# Nanobody substitutions against a DUF6471 protein

The target was a DUF6471 domain-containing protein from Pseudomonadota, and the sequence used may represent a single domain of it.

Target sequence: MNEQTWNQRATNLLKSQMVLAGMSYEELIQRLAAIGVDESYKGIANKINRGTFSFVFFMQCMKALGVNEIRL

The binder was a nanobody (VHH) of 121 residues. Numbering runs sequentially along each chain and does not follow an antibody scheme.

Starting design: QWQLVESGGGLVQAGGSLRLSCTASGFTFSSAAIGWYRQTAGNEREWVAWISSNGFTNYADSVKGRFTISRDNAKNTVYLQMNSLKPEDTAVYYCAAILYSRSRGAIRRYWGQGTPVTVSS

Predicted starting complex, target first:
């Protein structure tokens, strides 16, 4: 499995949690900013779609979404 | 011209309670996420609690169960009810408004002036 496929898996995991929470990018950006993580719409969309975001960023998104448990 | 004004700080004994208020003017309050943050001398500002534009709340672990954030959009005001206060809660408390600008695709953050809270003995 190549790097592009793993990046796509990371994107899909984060997006699936957003869909389950009914979360728009606008609301996610506001929630991240509240805990000190500043993103623009274009920046967050690119970061998520590329699948190269850090695990720390992923954890921050889960905090903003209120997600405490994820099944892979 | 946007302004945020905090009030309700002061001196209180350990175990006591305070209610902080943050009143906003000059922007669309109902669209903003509002947070409370605190700062002690020599340290960076630490988030305490925040409330989203649609009422979702979140708290720092150190205050969970003791502090409650709420908003009254009709009064353009956010409250922080602080119960069971401890000396380590001593800080200057700031509110901040976080607004998403659709035209810029980014957030803007506006800070209040701060209200000091001292929790003694």
């Amino acid at each position: 499995m190549n790097e592009q496929t793993w990046n796509q898996r990371a994107t899909n995991l984060l997006k699936s949690q957003m869909v389950l929470a009914g979360m728009s990018y606008e609301e996610l950006i506001q929630r991240l900013a509240a805990i000190g993580v500043d993103e623009s719409y274009k920046g967050i969309a690119n970061k998520i779609n590329r699948g190269t975001f850090s695990f720390v960023f992923f954890m921050q998104c889960m905090k903003a979404l209120g997600v405490n448990e994820i099944r892979l | 011209q946007w302004q945020l004004v905090e009030s309700g700080g002061g001196l209180v004994q350990a175990g006591g309670s305070l209610r902080l208020s943050c009143t906003a003017s000059g922007f669309t309050f109902s669209s903003a996420a509002i947070g409370w943050y605190r700062q002690t001398a020599g340290n960076e500002r630490e988030w305490v609690a925040w409330i989203s534009s649609n009422g979702f709340t979140n708290y720092a672990d150190s205050v969970k169960g003791r502090f409650t954030i709420s908003r009254d959009n009709a009064k353009n005001t956010v409250y922080l009810q602080m119960n069971s206060l401890k000396p380590e809660d001593t800080a200057v408390y700031y509110c901040a408004a976080i607004l998403y600008s659709r035209s810029r695709g980014a957030i803007r953050r506006y800070w209040g002036q701060g209200t000091p809270v001292t929790v003694s003995s």

The site was mostly helical, centred on the target's stretch from Glu26 to Ile35, with Asp38, Tyr41 and Lys63 alongside. In the starting model, the binder's CDR3 loop covered target Glu26, Ile29, Gln30 and Ala33, while CDR1 reached Gln30. CDR2 and the framework lay against target Arg31, Ala34, Ile35 and Lys63.

All structures and binding effects here were computed, and would need confirming by experiment. Each mutant was made from, and compared with, the best design so far, called the baseline.

## CDR2 and the CDR3 contact with target Ile29

The predicted affinity of S53Q+L99S+I107Y was far lower than that of the baseline. Binder Ser53 and Leu99 had only grazed the target, whereas Ile107 had rested against target Ile29 and Ala33. The mutant could not be placed reliably on the target. A bulky tyrosine at a close hydrophobic contact was a plausible cause, but its effect could not be separated from those of the other substitutions.

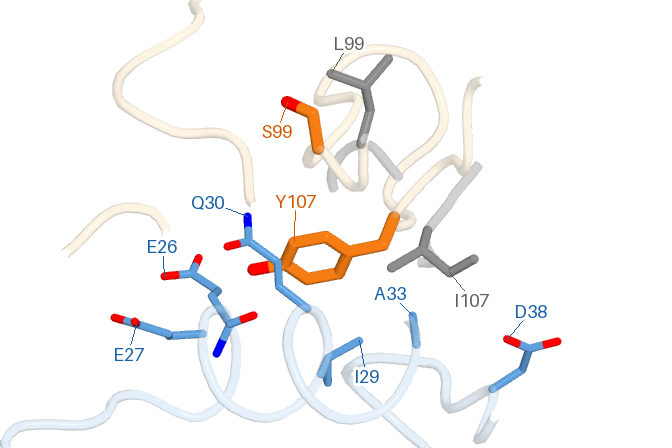
I107Y and L99S near target Ile29, Gln30 and Ala33, with old side chains in gray, new ones in orange and target residues in blue. The close-ups each come from a single predicted structure, whose polar contacts are dashed; the discussion ignores those that don't recur across predictions.

N58H yielded a binder expected to grip the target far less firmly than the baseline. Asn58 in CDR2 had lain against target Lys63 and hydrogen-bonded to it, and with histidine no dependable binding arrangement emerged. Histidine can also form hydrogen bonds, but its larger ring holds its polar atoms in different places, which may have spoiled the fit to the lysine.

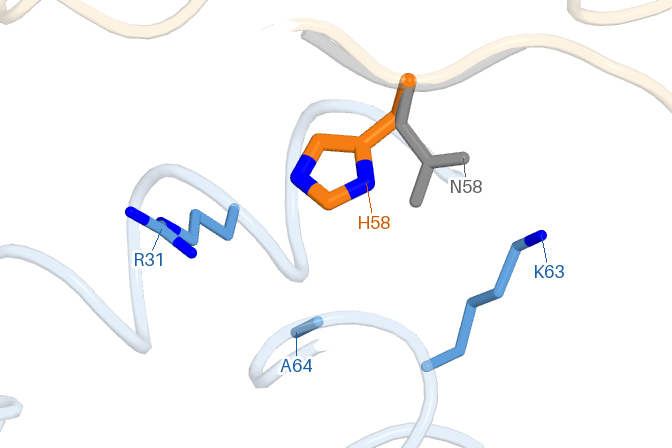
N58H laid onto the earlier design's pose, with target Arg31, Lys63 and Ala64.

The computed annotation for S53T was roughly affinity-neutral. Like the serine before it, binder Thr53 only brushed target Glu27 and Gln30. Threonine kept the hydroxyl and added a methyl group, which this peripheral position apparently accommodated without benefit. The substitution was not carried forward.

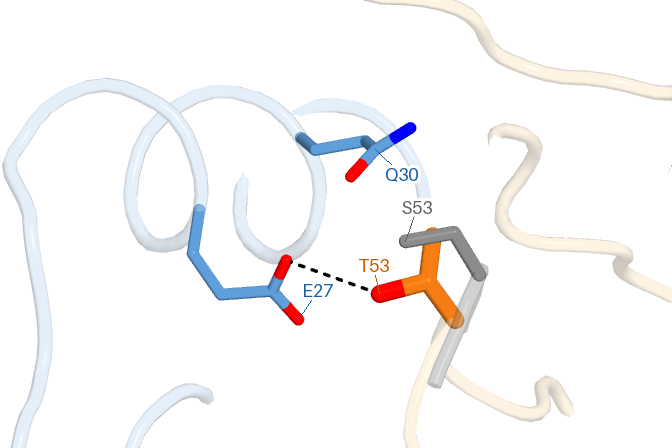
S53T beside target Glu27 and Gln30.

Applied to this binder, I107L was predicted to be highly detrimental to binding. Binder Ile107 had fitted against target Ile29 and Ala33, but the leucine mutant had no well-defined position on the target. The two side chains are equal in size and both hydrophobic, so shape was the likely issue. Isoleucine branches at the beta carbon, next to the backbone, while leucine branches one carbon farther out.

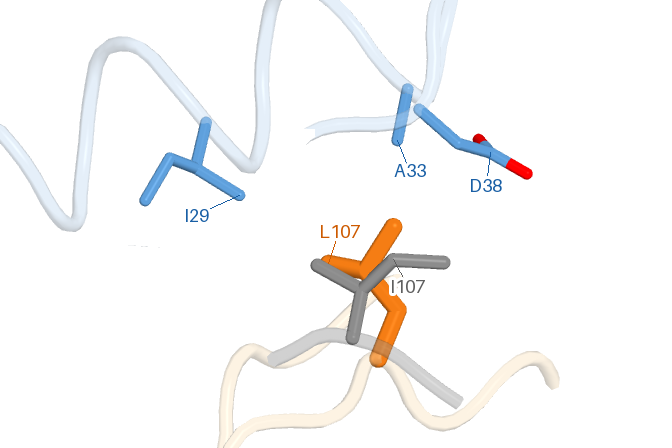
I107L with target Ile29, Ala33 and Asp38.

## CDR3 opposite target Asp38

Against the target, R109F performed far worse than the baseline in the predictions. Binder Arg109 had formed a salt bridge with target Asp38 and a hydrogen bond to the backbone of target Ala33. A phenylalanine side chain can do neither, which probably explained why no convincing complex was obtained.

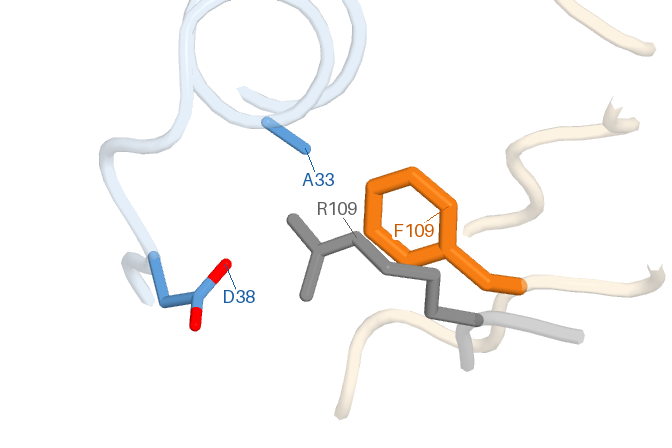
R109F with target Ala33 and Asp38.

Versus the baseline, R109Q was also computed to bind far worse. Its placement was too uncertain to show whether the hydrogen bond to the backbone of target Ala33 survived. Glutamine can donate such bonds, but it is shorter than arginine and has no charge to pair with target Asp38. Polarity alone therefore seemed insufficient at binder position 109.

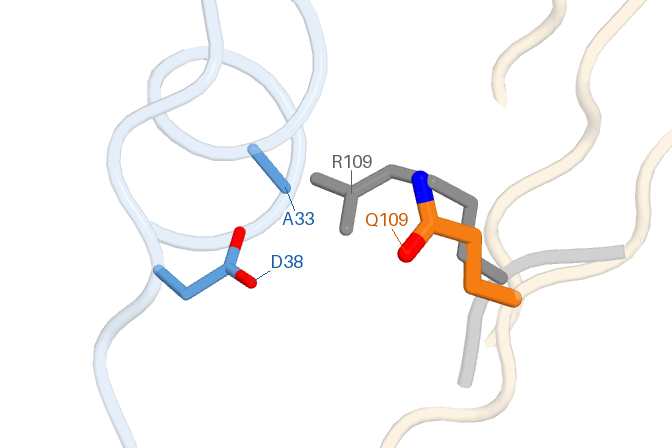
R109Q superimposed on the earlier design's pose, beside target Ala33 and Asp38.

## Packing along the target helix

The modelled affinity of F56G fell far below that of the baseline. Phe56 in CDR2 had leaned on target Arg31, whose long side chain and flat, charged end make a good partner for an aromatic ring. Glycine removed the ring and would also make the loop more flexible. Either effect could have left the mutant without a clear binding mode.

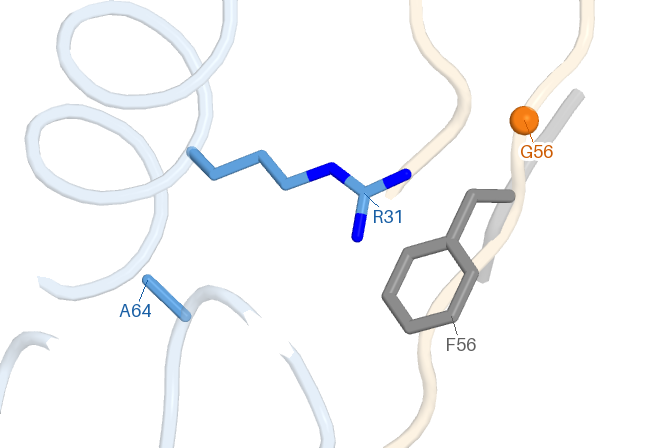
F56G with target Arg31 and Ala64.

I107W yielded a binder predicted to hold the target far less firmly than the baseline. The largest side chain replaced the isoleucine lying against target Ile29 and Ala33, and the resulting complex was too uncertain to interpret. Together with the leucine and tyrosine mutants, this suggested that binder position 107 needed a compact side chain of a particular shape.

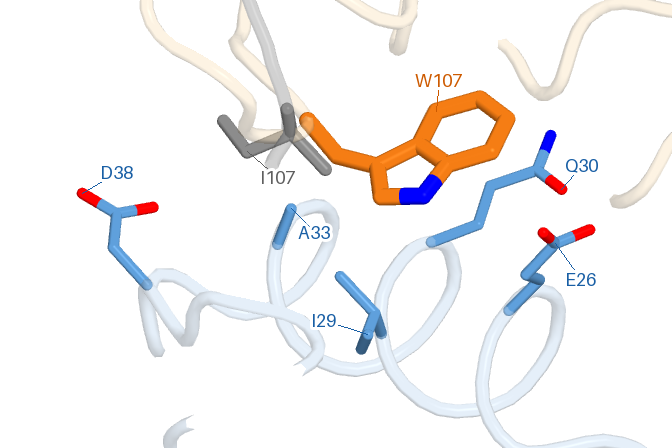
I107W among target Glu26, Ile29, Gln30, Ala33 and Asp38.

## The loops facing target Glu26, Glu27 and Gln30

S53K was annotated as affinity-enhancing in the predictions, and it became the baseline. Binder Lys53 made only glancing contact with target Glu27 and Gln30, as serine had. Elsewhere, binder Ala33 gained packing against target Gln30, and binder Trp50 against target Ile35. A positive charge near Glu27 might have added longer-range attraction that serine and threonine lacked, but no salt bridge appeared, so the direct contacts did not explain the gain.

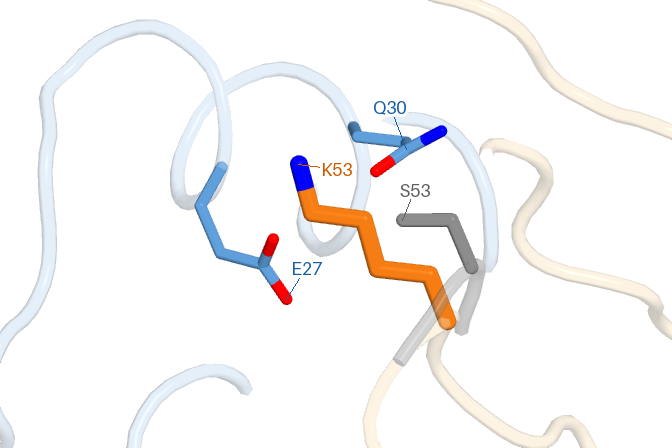
S53K beside target Glu27 and Gln30.

Applied to the Lys53 baseline, S31H+K53N+R102H was predicted to be severely detrimental to binding. Binder Ser31 had made a backbone hydrogen bond to target Gln30, Lys53 had sat near target Glu27, and Arg102 had packed against target Glu26 in a salt bridge. The mutant found no reliable placement. It gave up positive charge near both glutamates and added bulk to CDR1, and this result alone could not show which change mattered.

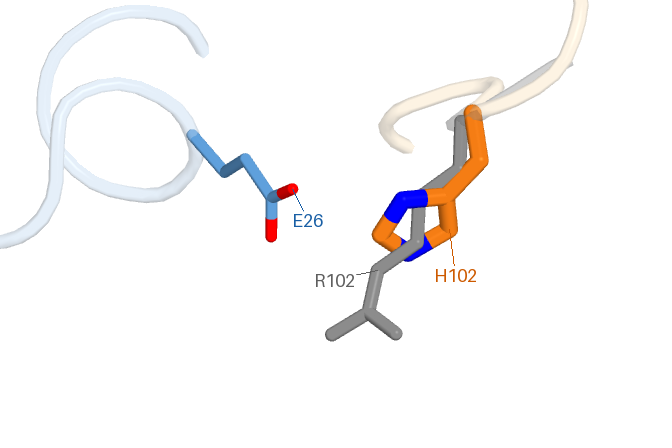
The R102H substitution of the combined mutant, with target Glu26.

Against the target, S52L was computed to perform far worse than the baseline. Binder Ser52 had been in marginal contact with target Glu27 and Arg31, yet replacing it left the complex poorly defined. Leucine may have been too large for the space beside these charged residues. A side chain that makes little contact does not necessarily have room to grow.

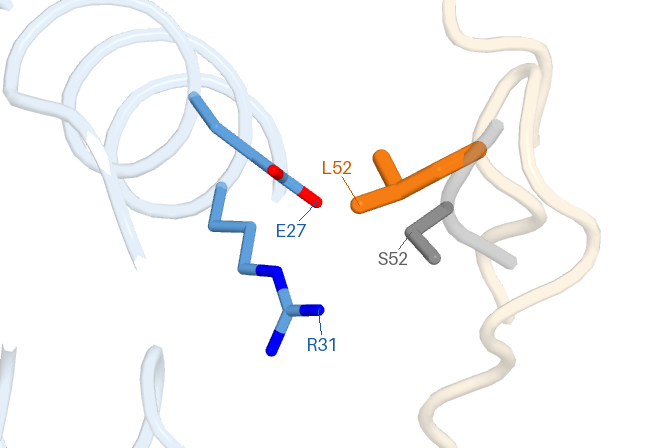
S52L with target Glu27 and Arg31.

Versus the baseline, A33T+Y100F+I107V was predicted to bind better, and all three substitutions were carried forward. In CDR1, Thr33 hydrogen-bonded to target Gln30, where alanine had only packed. Binder Phe100 kept the tyrosine's contacts with target Glu26, Ile29 and Tyr41, and added packing and a backbone hydrogen bond to Gln30. Binder Val107 still met target Ile29 and Ala33 and now touched Gln30 too. Elsewhere, binder Trp50 exchanged target Ile35 for Ala64, and binder Arg109 gained packing against target Ala33.

Each new residue changed its contact with target Gln30, suggesting a closer fit around that side chain, although none could be credited individually. Valine is compact and beta-branched like isoleucine, consistent with the shape preference inferred for position 107.

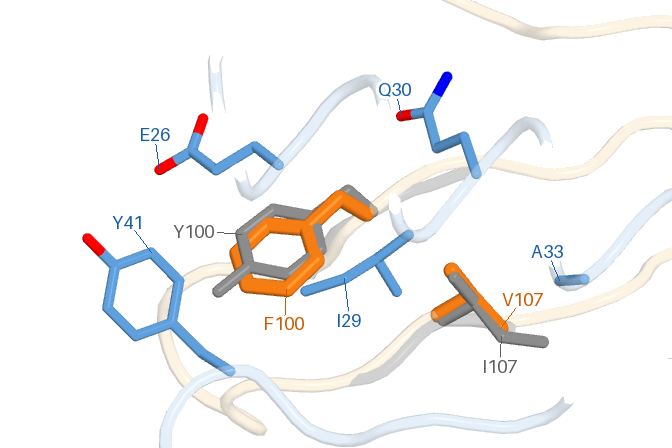
Y100F and I107V with target Glu26, Ile29, Gln30, Ala33 and Tyr41.

The expected affinity of S52R was far lower than that of the new baseline. In that baseline, binder Ser52 hydrogen-bonded to target Arg31, while the mutant gave no trustworthy arrangement. Arginine would have brought a like charge close to Arg31. Since neutral leucine had also fared badly, excess size or loss of the hydroxyl was the more general explanation.

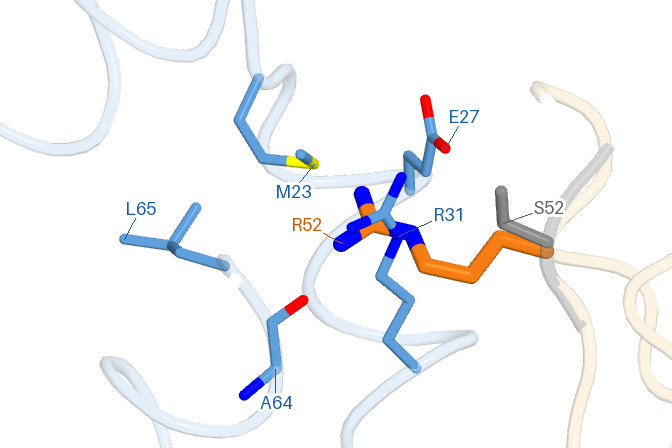
S52R laid onto the earlier design's pose, with target Met23, Glu27, Arg31, Ala64 and Leu65.

F100M yielded a binder modelled as gripping the target less firmly than the baseline. Binder Met100 still touched target Glu26, Ile29, Gln30 and Tyr41 and kept the backbone hydrogen bond to Gln30, so lost contacts did not account for the decline. A flat, rigid ring may simply have covered this surface better than a flexible chain.

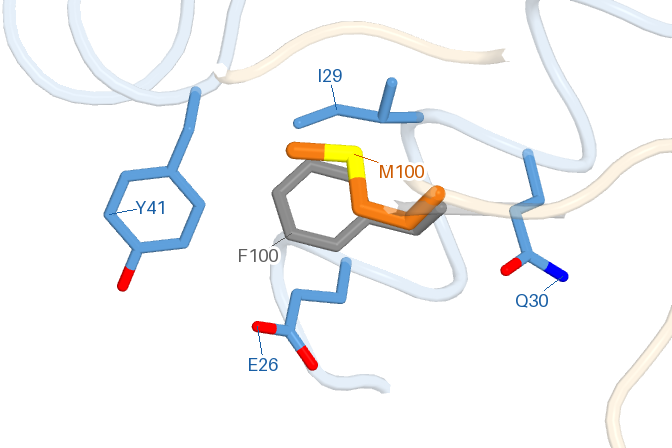
F100M with target Glu26, Ile29, Gln30 and Tyr41.

## Target Lys63 and the rim of the site

The computed annotation for N58R+L99F+R109K was strongly affinity-reducing. Binder Asn58 had hydrogen-bonded to both the side chain and the backbone of target Lys63, Leu99 had skimmed target Gln30, and Arg109 had engaged target Ala33 and Asp38. No credible complex remained to inspect. Arg58 could have repelled Lys63, and Lys109 kept the charge but lacked arginine's broad hydrogen-bonding group. Neither effect could be separated from the other or from the added bulk of Phe99.

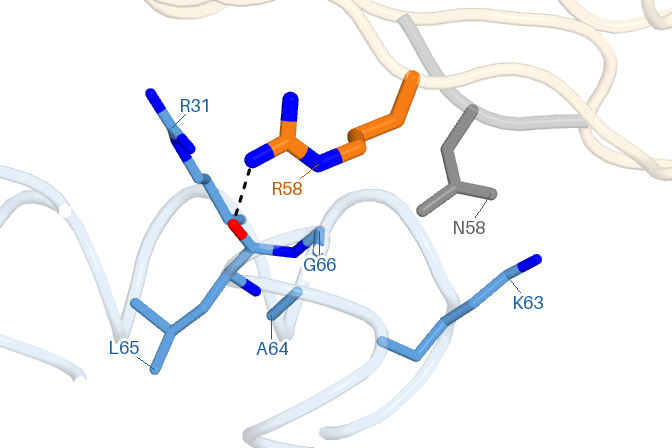
N58R with target Arg31, Lys63, Ala64, Leu65 and Gly66.

Applied alone, R102H was predicted to be about neutral for binding, and the baseline kept Arg102. The arginine's packing and salt bridge with target Glu26 gave way to a faint contact from histidine. That salt bridge apparently contributed little, as is common for ion pairs exposed to water. The earlier result for S31H+K53N+R102H therefore more likely arose from its other substitutions or their combination, although the baseline had since changed.

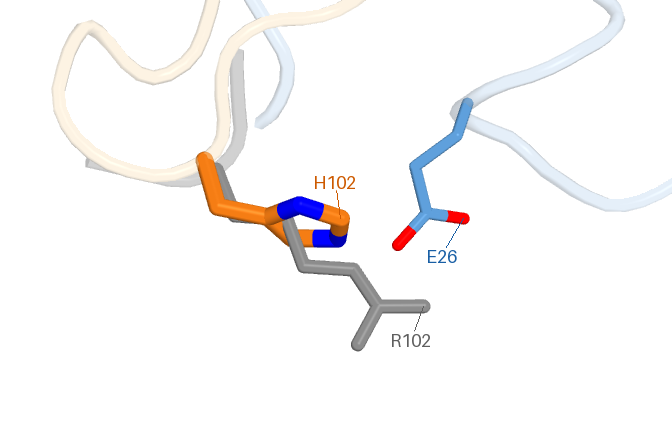
R102H beside target Glu26.

Against the target, A32L performed worse than the baseline in the modelling. Binder position 32 scarcely reached target Gln30 with either side chain, and binder Asn54 even gained a hydrogen bond to target Glu27. The contacts thus left the decline unexplained. One possibility was that the larger side chain disturbed CDR1 between Ser31 and Thr33, both of which bonded to Gln30.

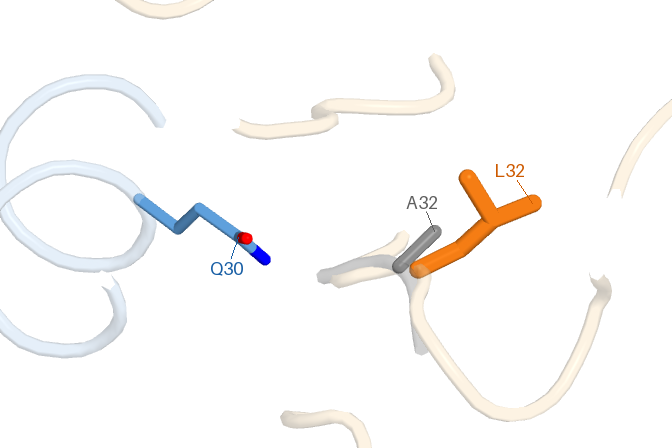
A32L near target Gln30.

Versus the baseline, T57P was predicted to bind better, and it was kept. Neither threonine nor proline at this CDR2 position had a persistent contact with the target. Binder Phe56 lost its packing against target Arg31, and binder Lys64 no longer lay close to the like-charged target Lys63. The benefit was probably indirect: proline restricts the backbone, and it may have settled CDR2 in an arrangement with less charge repulsion.

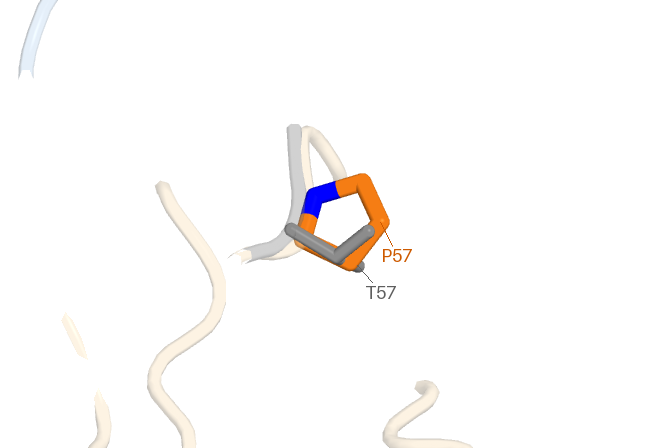
T57P, with no target residue near enough to be drawn.

## The whole interface

The best design overall carried A33T+S53K+T57P+Y100F+I107V. It was predicted to bind far better than the starting design, and its modelled interface was of moderate confidence.

Final design: QWQLVESGGGLVQAGGSLRLSCTASGFTFSSATIGWYRQTAGNEREWVAWISKNGFPNYADSVKGRFTISRDNAKNTVYLQMNSLKPEDTAVYYCAAILFSRSRGAVRRYWGQGTPVTVSS

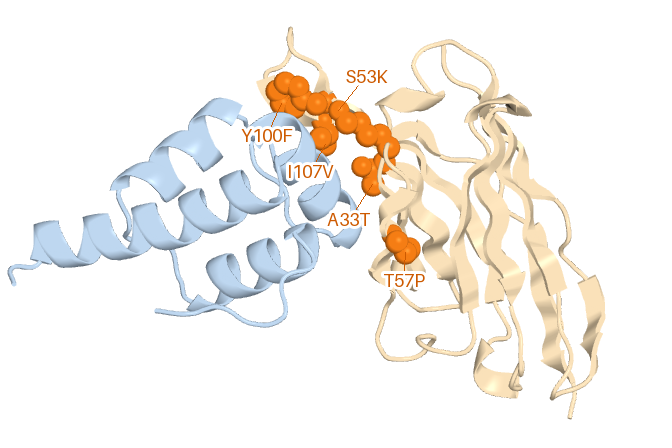
The final complex, with the target in pale blue, the binder in pale orange and the side chains that differ from the start as orange spheres.

The predictions favored a binder that surrounded target Gln30 with hydrogen bonds and covered the neighbouring Ile29, Ala33 and Ala34 with closely fitting hydrophobic groups. The bonds came from binder Thr33 and the backbones of Ser31, Ile98 and Phe100, and much of the packing from Ile98, Phe100 and Val107. Position 100 did best with an aromatic ring, and position 107 with a compact, beta-branched side chain. Binder Tyr37, Trp47, Trp50, Ile98 and Gly105 made contacts in both the starting and final designs, but were never varied.

Around that centre, the predictions favored binder Arg109 opposite target Asp38, Asn58 against target Lys63, and a small serine at position 52 beside target Arg31. In CDR2 they also favored lysine at 53 and proline at 57. Phenylalanine was much preferred to glycine at 56, although its partner in the final design was target Gly66, so its contact with Arg31 did not appear essential. The salt bridge from binder Arg102 also seemed dispensable.

The changes to avoid, on these predictions, were leucine or large aromatics at binder position 107, added bulk at 32 or 52, methionine at 100, glycine at 56, and replacement of Asn58 or Arg109.